Designing an antibody Fv against a metal-sulfur cluster assembly factor

The target is a bacterial metal-sulfur cluster assembly factor, or possibly one domain of it. The site combines a helix near its C-terminus with neighbouring loops. All structures and binding outcomes here are computed predictions, not assay results.

Target: MNQNKLQKANPMNEAEVREVLKTVVDPEIGINIVDLGLIYKIETQPDSIRVELTMTSPTCPLHQVIITQMEQILRQNFPDAKNIDSQLVWYPPWSPDMMSDEAKSRLGWGL

Starting Fv: VH: EVKLVESGGGLGQPGGSLRLSCATSGFKLIYKAMNWARQPPGKALEWLGFIRPALLGFTTEYSASVKGRFTISRDNSQGILYLQMNTLRAEDSATYYCARMPGGPDDYWGQGTSVTVSS VL: DVLMTQTPLSLPVSLGDQASISCRFSQSLLNSEGNDFLEWYLQKSGQSPKLLIYKGSNRLSGVPDRFSGSGSGTDFTLKISRVEAEDLGVYYCFQSKKLPYTFGGGTKLEIK

Structure prediction before any mutation:
């Protein structure tokens, strides 16, 4: 079945949640949090979404902004989610190798 | 508004040194990879090297033509990118550009500064 | 190192002609995510280069739709459907897949 209303009728599965999270951009680096490799885990249940994410540094002051934006976009795109839980995790520590090839190329990393 | 302005070009002597500056504004330099390129009169553009952003440790890469002779550095507090050119050669005569690239919509180039290495 | 050939070096045209410029590479510029790391630039006389096309086929905002990029992997083409006076200058392809990054040798688009 094809979806005709992406914003209102998005299925609640990991792939669709990940796609929506690509709209959340680090405001200083200018690269979305999925391409930066910040999303460690996405779990979905019939009425809930749980996201484990990290930051590039434990002292990053932008994590609050990013988490707020992430939760807002998830609520907008998945109205059937009664619970949206964001968990900031620090293990494994983030490294540049976790970035997508697109992000690595834009930042000149290790290719 | 993003702005890149190169300066410090001029006349150099073979075996000598020059330091070029690229004044940046309209963005935070520490978050962007920054490049130098050059163009000898009447010849093709040549990529010279880049410096990675803070997230990637400010590490540098160079083309073979300048590796070991040129050094890219930055002053993040003043927002200035540098190219230190040592052991100058006649073939280093060119217009030198600083650039924020490759970035697609984020791509931006300065207007260039001319370097002439005589004799 | 990635070897490349940009052709032709000189492309004389009349206004309104179609123009076609080719870049070929010894290695694929396609990454594992399906993106080609190939840009096209135009440099007009006395100016710095200006980006036209990124990732092989994506036109930068403000670039006229008479410019189109095509190809993938090792072979890329820039086409101008109807050349206008403002299109004259030197075109460069640029690869950013593998260090060292490299420009093509350039194609001078000029009036015959």
């Amino acid at each position: 079945m094809n979806q005709n209303k992406l914003q209102k009728a998005n299925p609640m599965n990991e792939a669709e949640v990940r796609e929506v999270l690509k709209t959340v951009v680090d405001p200083e680096i200018g690269i979305n949090i999925v391409d930066l490799g910040l999303i460690y885990k996405i779990e979905t249940q019939p009425d809930s979404i749980r996201v484990e994410l990290t930051m590039t540094s434990p002292t990053c002051p932008l994590h609050q902004v990013i988490i707020t934006q992430m939760e807002q976009i998830l609520r907008q795109n998945f109205p059937d989610a009664k619970n949206i839980d964001s968990q900031l995790v620090w293990y494994p520590p983030w490294s540049p190798d976790m970035m997508s090839d697109e992000a690595k190329s834009r930042l000149g990393w290790g290719l | 508004e993003v702005k890149l302005v190169e300066s410090g070009g001029g006349l150099g002597q073979p075996g000598g040194s020059l330091r070029l500056s690229c004044a940046t504004s309209g963005f935070k330099l520490i978050y962007k990879a920054m490049n130098w390129a050059r163009q000898p009169p009447g010849k093709a553009l040549e990529w010279l090297g880049f410096i990675r952003p803070a997230l990637l440790g400010f590490t540098t890469e160079y083309s073979a033509s300048v590796k070991g002779r040129f050094t890219i550095s930055r002053d993040n507090s003043q927002g200035i990118l540098y190219l230190q050119m040592n052991t100058l050669r006649a073939e280093d005569s060119a217009t030198y550009y600083c650039a924020r690239m490759p970035g697609g919509p984020d791509d931006y180039w300065g207007q260039g500064t001319s370097v002439t290495v005589s004799s | 190192d990635v070897l490349m050939t940009q052709t032709p070096l000189s492309l004389p045209v009349s206004l309104g002609d179609q123009a076609s410029i080719s870049c070929r590479f010894s290695q694929s510029l396609l990454n594992s995510e399906g993106n080609d790391f190939l840009e096209w630039y135009l440099q007009k006389s006395g100016q710095s280069p200006k980006l036209l096309i990124y990732k092989g086929s994506n036109r930068l905002s403000g670039v006229p739709d008479r410019f189109s990029g095509s190809g993938s992997g090792t072979d890329f083409t820039l086409k101008i459907s109807r050349v206008e006076a403002e299109d004259l200058g030197v075109y460069y392809c640029f690869q950013s897949k593998k260090l060292p990054y490299t420009f093509g040798g350039g194609t001078k688009l000029e009036i015959k």

Numbering is sequential along each chain; H: and L: mark heavy and light chain residues, and unprefixed residues are the target's. Initially, CDR-H1 meets Glu28 and Ile29, CDR-H2 covers Trp94, Pro96 and Leu107 to Trp109, and the light chain faces Asp101 and Glu102. Each variant is made from, and compared with, the best design so far, called the reference.

The first variant combines H:p.Pro102Asp, where the CDR-H3 proline grazes Arg106, with L:p.Leu99Ile, at a CDR-L3 position without steady contact. It is predicted to bind more tightly and becomes the reference. The aspartate only brushes Arg106, and the isoleucine Gly108. An acid near arginine may help, but these faint contacts explain little.

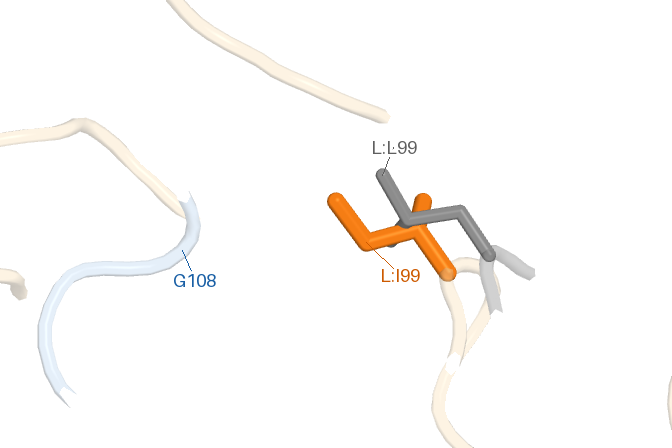
L:p.Leu99Ile beside Gly108, with the old side chain gray, the new one orange and the target blue. Here and below, any dashes link polar atoms that lie close in one sampled model; the text follows the consensus of the predictions, so the two can differ.

Next, H:p.Lys32His and H:p.Arg52Trp replace hydrogen-bond donors to the backbone of Glu28 and Ile29, and of Gly108, respectively. L:p.Glu33Val removes backbone bonds to Asp101 and Glu102, and L:p.Phe37Gln a ring against Ser105. Predicted binding is far weaker, with no reliable placement. Losing so many polar anchors together may be the cause.

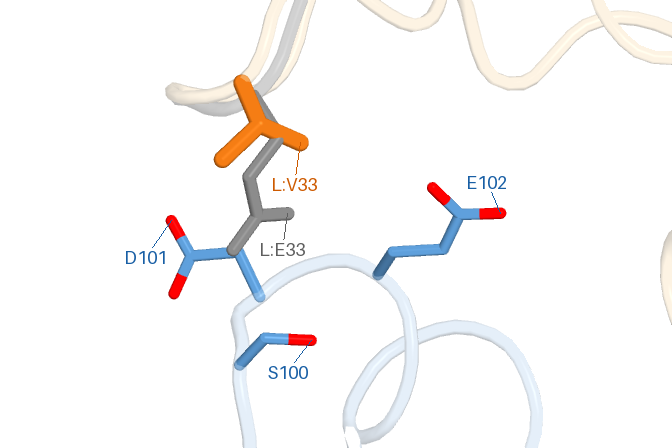
L:p.Glu33Val near Ser100, Asp101 and Glu102, overlaid on the earlier pose.

H:p.Lys32Asn and H:p.Arg52Ser change just those two heavy chain donors. This variant is predicted to bind far more weakly and finds no convincing pose. Shorter, neutral side chains probably cannot reach the same backbone carbonyls, though either loss could dominate.

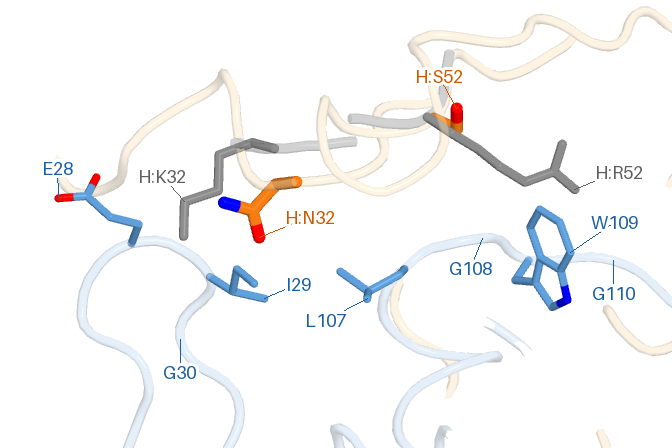
H:p.Arg52Ser and H:p.Lys32Asn with Glu28 to Gly30 and Leu107 to Gly110.

H:p.Lys32Ser shortens the same lysine, while H:p.Leu55Ala trims a leucine lying against Thr56 and Trp94. With them come H:p.Asp102Lys and L:p.Ile99Thr, at the faint Arg106 and Gly108 contacts. Much weaker binding is predicted, and the pose is uncertain. Lost hydrophobic cover and a positive charge near Arg106 are both plausible liabilities.

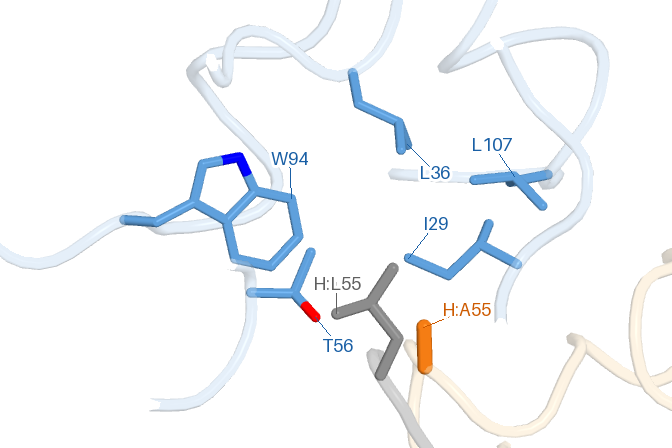
H:p.Leu55Ala with Ile29, Thr56, Trp94 and Leu107.

In CDR-H2, H:p.Leu55Lys alters the Thr56 and Trp94 contact, and H:p.Leu56Ile a leucine nestled among Pro96, Leu107 and Trp109. The pair is predicted to bind far more weakly, with no dependable docking. This largely nonpolar patch may resent a charge, or isoleucine's earlier branching may fit badly.

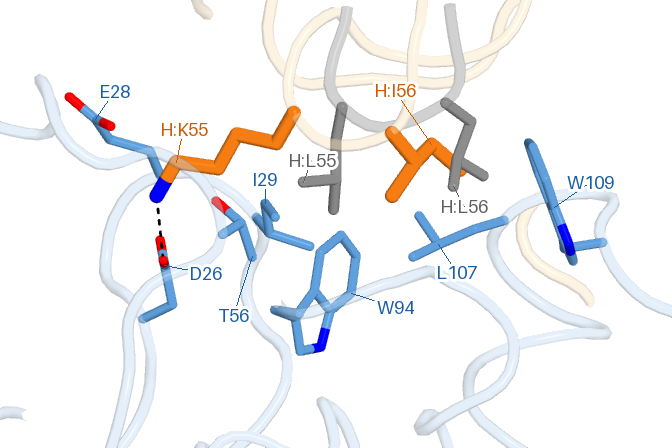
H:p.Leu55Lys and H:p.Leu56Ile near Thr56, Trp94, Leu107 and Trp109.

H:p.Tyr31Trp enlarges a ring resting on Glu28, and L:p.Asn31His replaces a residue skimming Asp101 and Glu102. The prediction is weaker binding. Tryptophan adds Ile29, and histidine bonds to Asp101 and touches Leu111, but L:Glu33 loses its bond to the Glu102 backbone and now lies near the like-charged Asp101. That shift may outweigh the gains.

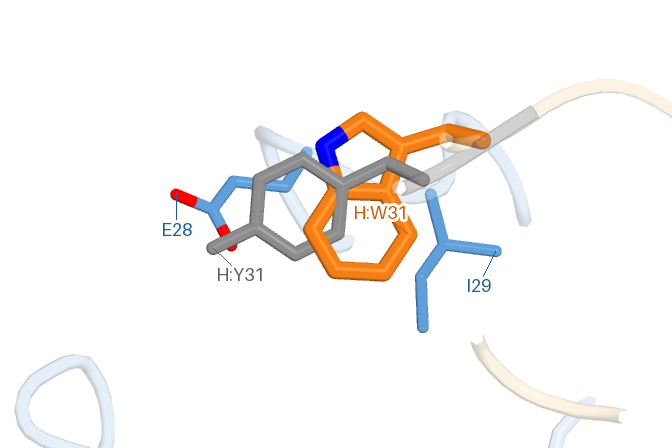
H:p.Tyr31Trp beside Glu28 and Ile29.

H:p.Tyr31His puts a smaller ring at Glu28, alongside L:p.Phe37Leu at the Ser105 contact. Predicted binding is essentially unchanged, so the reference stays. Histidine still meets Glu28, while leucine hardly reaches Ser105, suggesting that neither original ring is indispensable.

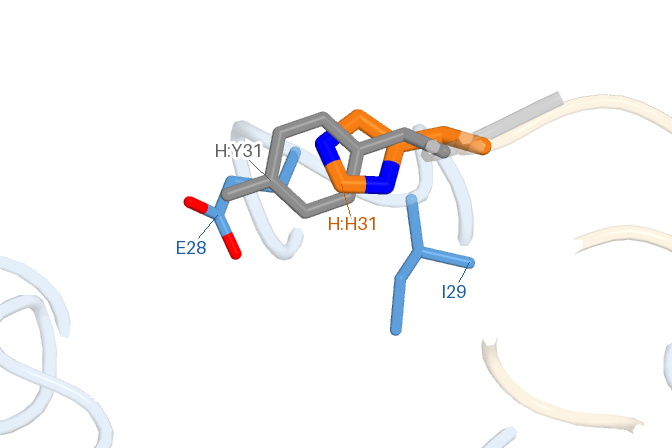
H:p.Tyr31His beside Glu28 and Ile29.

H:p.Ala33Leu and H:p.Gly104Asn enlarge two residues lacking steady contacts. L:p.Asn31Leu changes the light touch on Asp101 and Glu102, and L:p.Glu33Asn replaces the glutamate bonded to their backbone. This variant is predicted to bind more tightly, and all four substitutions carry forward. H:Leu33 settles against Leu107 and L:Asn33 hydrogen-bonds to Glu102; the other two make only glancing contacts. Added hydrophobic packing and relief of repulsion from Glu102 and Asp35 are likely contributors.

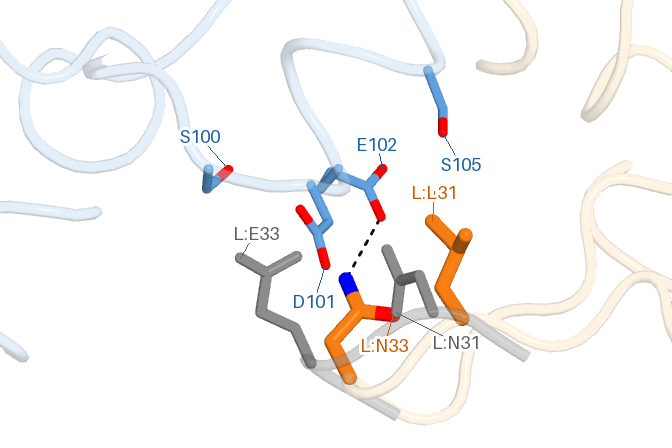
L:p.Glu33Asn and L:p.Asn31Leu with Ser100, Asp101, Glu102 and Ser105.

The next variant joins H:p.Tyr31Leu, against Glu28 and Ile29; H:p.Leu55Tyr, against Ile29, Thr56 and Trp94; H:p.Asp102Gln, near Arg106; and L:p.Lys55Tyr, at a salt bridge to Glu102. It is predicted to bind more weakly. H:Leu31 keeps only Glu28, H:Tyr55 trades Thr56 for Leu107, and H:Gln102 stays peripheral. L:Tyr55 hydrogen-bonds to Glu102, probably a poor exchange for charge pairing, especially as L:Asn35 also releases that glutamate.

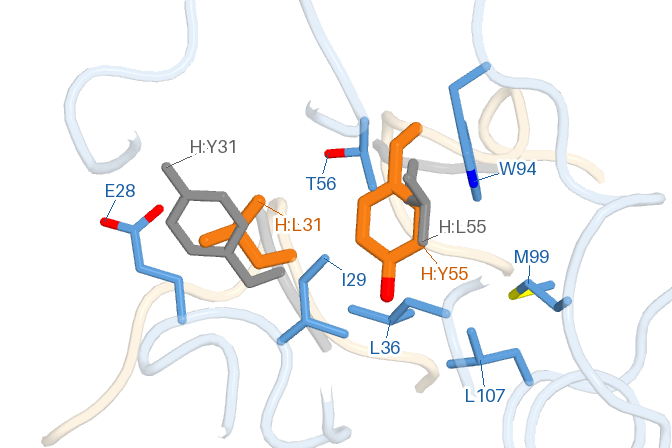
H:p.Leu55Tyr and H:p.Tyr31Leu near Glu28, Ile29, Thr56, Trp94 and Leu107.

H:p.Arg52Trp returns to the arginine that holds the Gly108 backbone and leans on Trp109. L:p.Phe37Arg replaces a ring against Glu102, Ser105 and Arg106, while L:p.Ile99Trp and L:p.Tyr101Leu alter marginal contacts around Gly108. Binding is predicted to be much weaker, and no trustworthy complex emerges. Tryptophan probably cannot mimic the arginine's bond, though crowding or repulsion from Arg106 could also contribute.

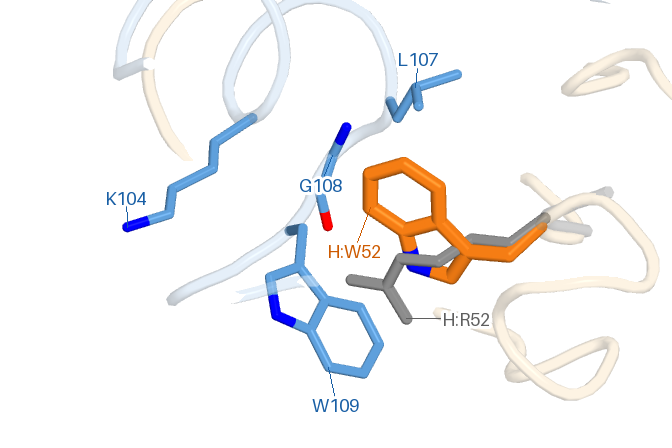
H:p.Arg52Trp near Lys104 and Leu107 to Trp109, superposed on the earlier pose.

H:p.Phe50Leu removes a ring over Gly108, and H:p.Leu56Tyr enlarges the leucine among Pro96, Met99, Leu107 and Trp109. L:p.Asn35Lys replaces a hydrogen-bond partner of Glu102, and L:p.Phe37Tyr adds a hydroxyl against the helix. Together they are predicted to bind far more weakly, without a settled pose. A tight fit around H:Leu56 would account for both replacements tried there, but neither was tested alone.

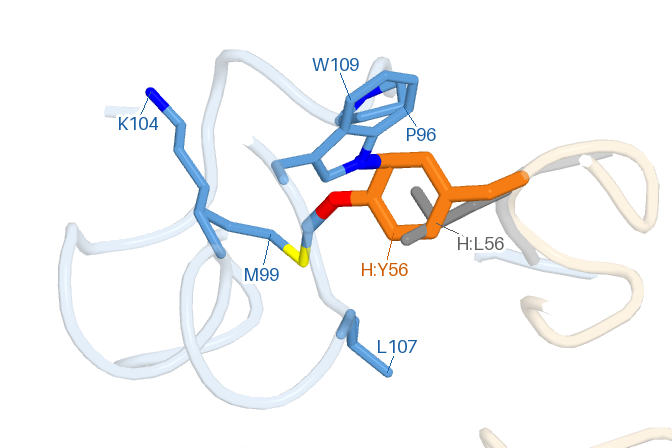
H:p.Leu56Tyr among Pro96, Met99, Lys104, Leu107 and Trp109.

H:p.Tyr31Phe drops a hydroxyl from the ring on Glu28 and Ile29, and H:p.Asn104Gly removes a slight Arg106 contact. L:p.Phe37Leu shrinks the ring against Glu102, Ser105 and Arg106, and L:p.Leu60Phe changes a residue with no steady contact. Tighter binding is predicted, making this the reference. H:Phe31 keeps Glu28, L:Leu37 grazes Ser105, and the other two have no stable partner. Elsewhere, H:Leu33 gains Gly108 and L:Leu31 closes on Asp101 and Glu102, so the benefit may be indirect.

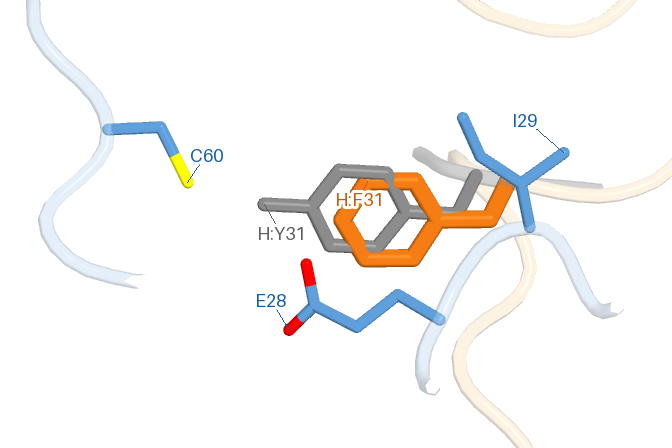
H:p.Tyr31Phe with Glu28, Ile29 and Cys60.

H:p.Leu33Ile reshapes the leucine on Leu107 and Gly108, and H:p.Phe50Tyr modifies the ring on Gly108. The variant is predicted to bind more weakly. Tyrosine gains a bond to the Gly108 backbone, but isoleucine only skims Arg106 to Gly108. The looser packing may cost more than the bond returns.

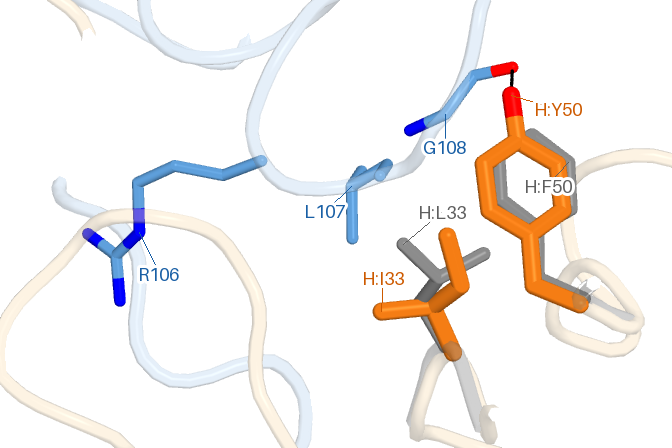
H:p.Leu33Ile and H:p.Phe50Tyr against Arg106, Leu107 and Gly108.

H:p.Lys32Asn removes a bond to the Ile29 backbone, and L:p.Leu31Lys replaces the leucine against Asp101 and Glu102. Predicted binding weakens. The new lysine pairs with neither acid and merely brushes Ser105; the asparagine grazes Arg106. H:Lys28 also loses its salt bridge to Glu28, and H:Leu33 and H:Arg52 their packing on Gly108, suggesting a shifted fit. A pose survives, so the earlier collapse with this asparagine may owe more to losing H:Arg52.

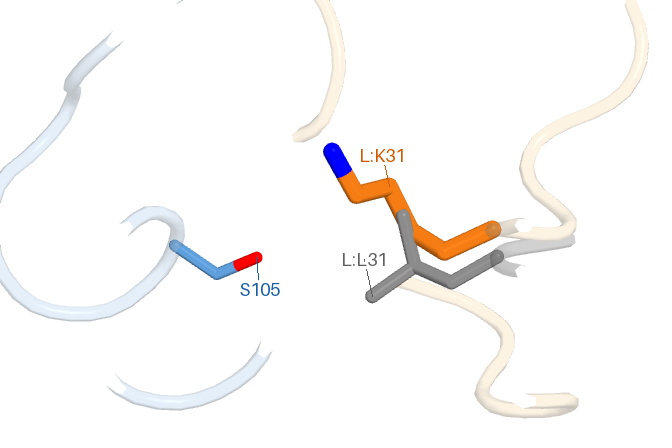
L:p.Leu31Lys near Ser105, with the old binder overlaid on the new pose.

H:p.Phe31Ser and H:p.Leu33Thr shrink the residues on Glu28 and on Leu107 and Gly108, respectively. H:p.Pro53Leu changes a proline just touching Leu107, and L:p.Tyr101Phe a ring skimming Ser105 and Gly108. This combination is predicted to bind much more weakly. Serine bonds to Glu28, leucine reaches Ile29 and Leu107, and phenylalanine meets Leu111, but threonine scarcely contacts Leu107. Lost hydrophobic bulk, or a CDR-H2 loosened without its proline, could be responsible.

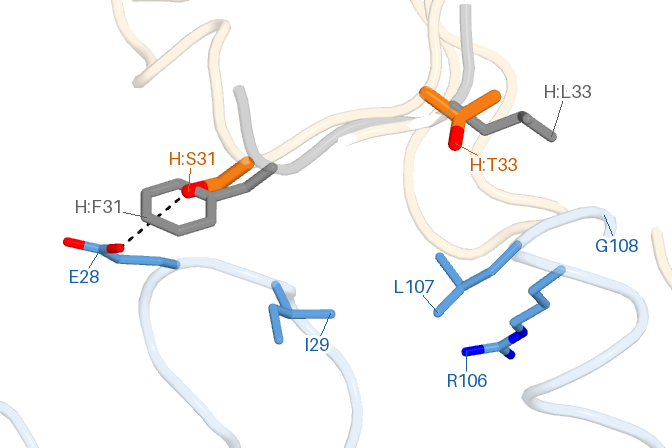
H:p.Phe31Ser and H:p.Leu33Thr with Glu28, Ile29 and Arg106 to Gly108.

In CDR-H3, H:p.Gly104Asn and H:p.Pro105Gly change two residues without steady contacts. The variant is predicted to bind more tightly and becomes the reference. Asparagine now lies against Arg106, which it previously only grazed; perhaps the neighbouring glycine, itself without contacts, lets the loop adjust. The gain comes despite losing the H:Lys28 salt bridge and the H:Lys32 backbone bond.

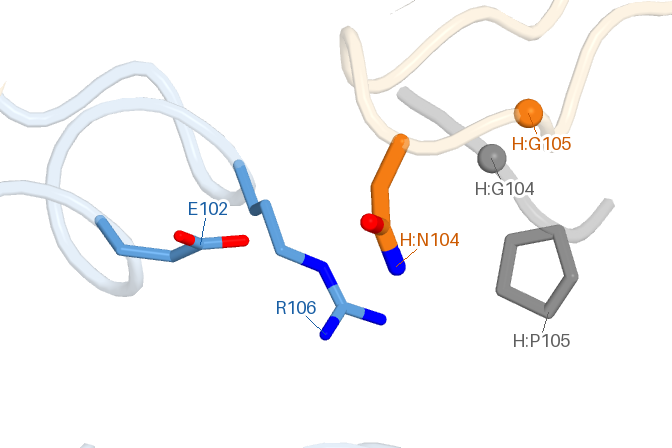
H:p.Gly104Asn and H:p.Pro105Gly near Glu102 and Arg106.

H:p.Leu33Phe enlarges the residue on Leu107 and Gly108, while L:p.Asn33Asp makes a hydrogen-bond partner of Glu102 acidic. Far weaker binding is predicted, with no credible pose, and the reference stands. The ring may be too bulky, and aspartate probably restores repulsion from Glu102.

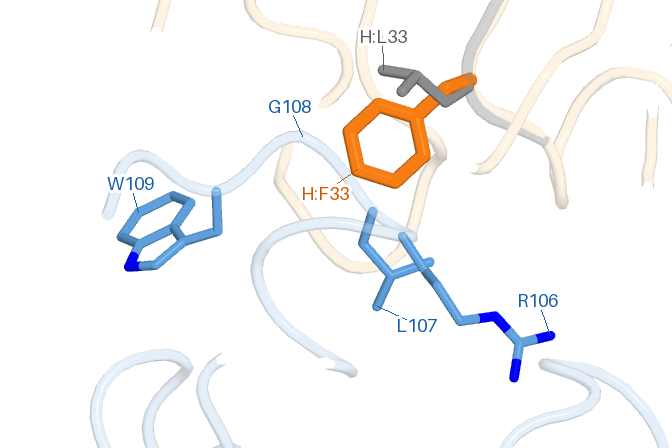
H:p.Leu33Phe near Arg106 to Trp109, placed on the earlier pose.

The best design is therefore the variant that introduced H:p.Gly104Asn with H:p.Pro105Gly. It is predicted to bind far more tightly than the starting Fv, with a confidently modelled interface.

Final Fv: VH: EVKLVESGGGLGQPGGSLRLSCATSGFKLIFKLMNWARQPPGKALEWLGFIRPALLGFTTEYSASVKGRFTISRDNSQGILYLQMNTLRAEDSATYYCARMDGNGDDYWGQGTSVTVSS VL: DVLMTQTPLSLPVSLGDQASISCRFSQSLLLSNGNDLLEWYLQKSGQSPKLLIYKGSNRFSGVPDRFSGSGSGTDFTLKISRVEAEDLGVYYCFQSKKIPYTFGGGTKLEIK

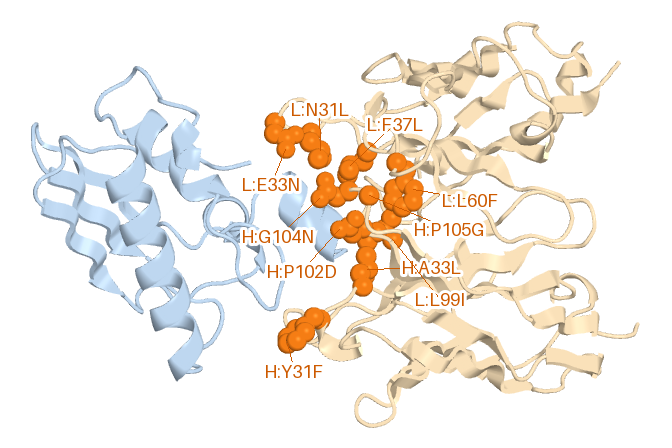
The final complex, with the target pale blue, the binder pale orange and side chains that differ from the start as orange spheres.

The predictions favor close hydrophobic packing around Trp94 and Leu107 to Trp109, supplied by H:Leu33, H:Leu55 and H:Leu56, with H:Phe50 over Gly108 and H:Arg52 bonding to its backbone. Around Asp101 and Glu102 they favor neutral hydrogen-bonding groups at L:Ser32, L:Asn33 and L:Asn35, packing from L:Leu31, and a salt bridge from L:Lys55. Arg106 suits the salt bridge that H:Asp102 makes in the final model, with H:Asn104 alongside, while Glu28 accepts a modest ring such as H:Phe31. Since substitutions always came in groups, these individual preferences remain inferences. The predictions argue against replacing H:Arg52 or H:Lys32, reshaping the three heavy chain leucines, placing an acid beside Glu102, or giving up snug packing for an extra hydrogen bond.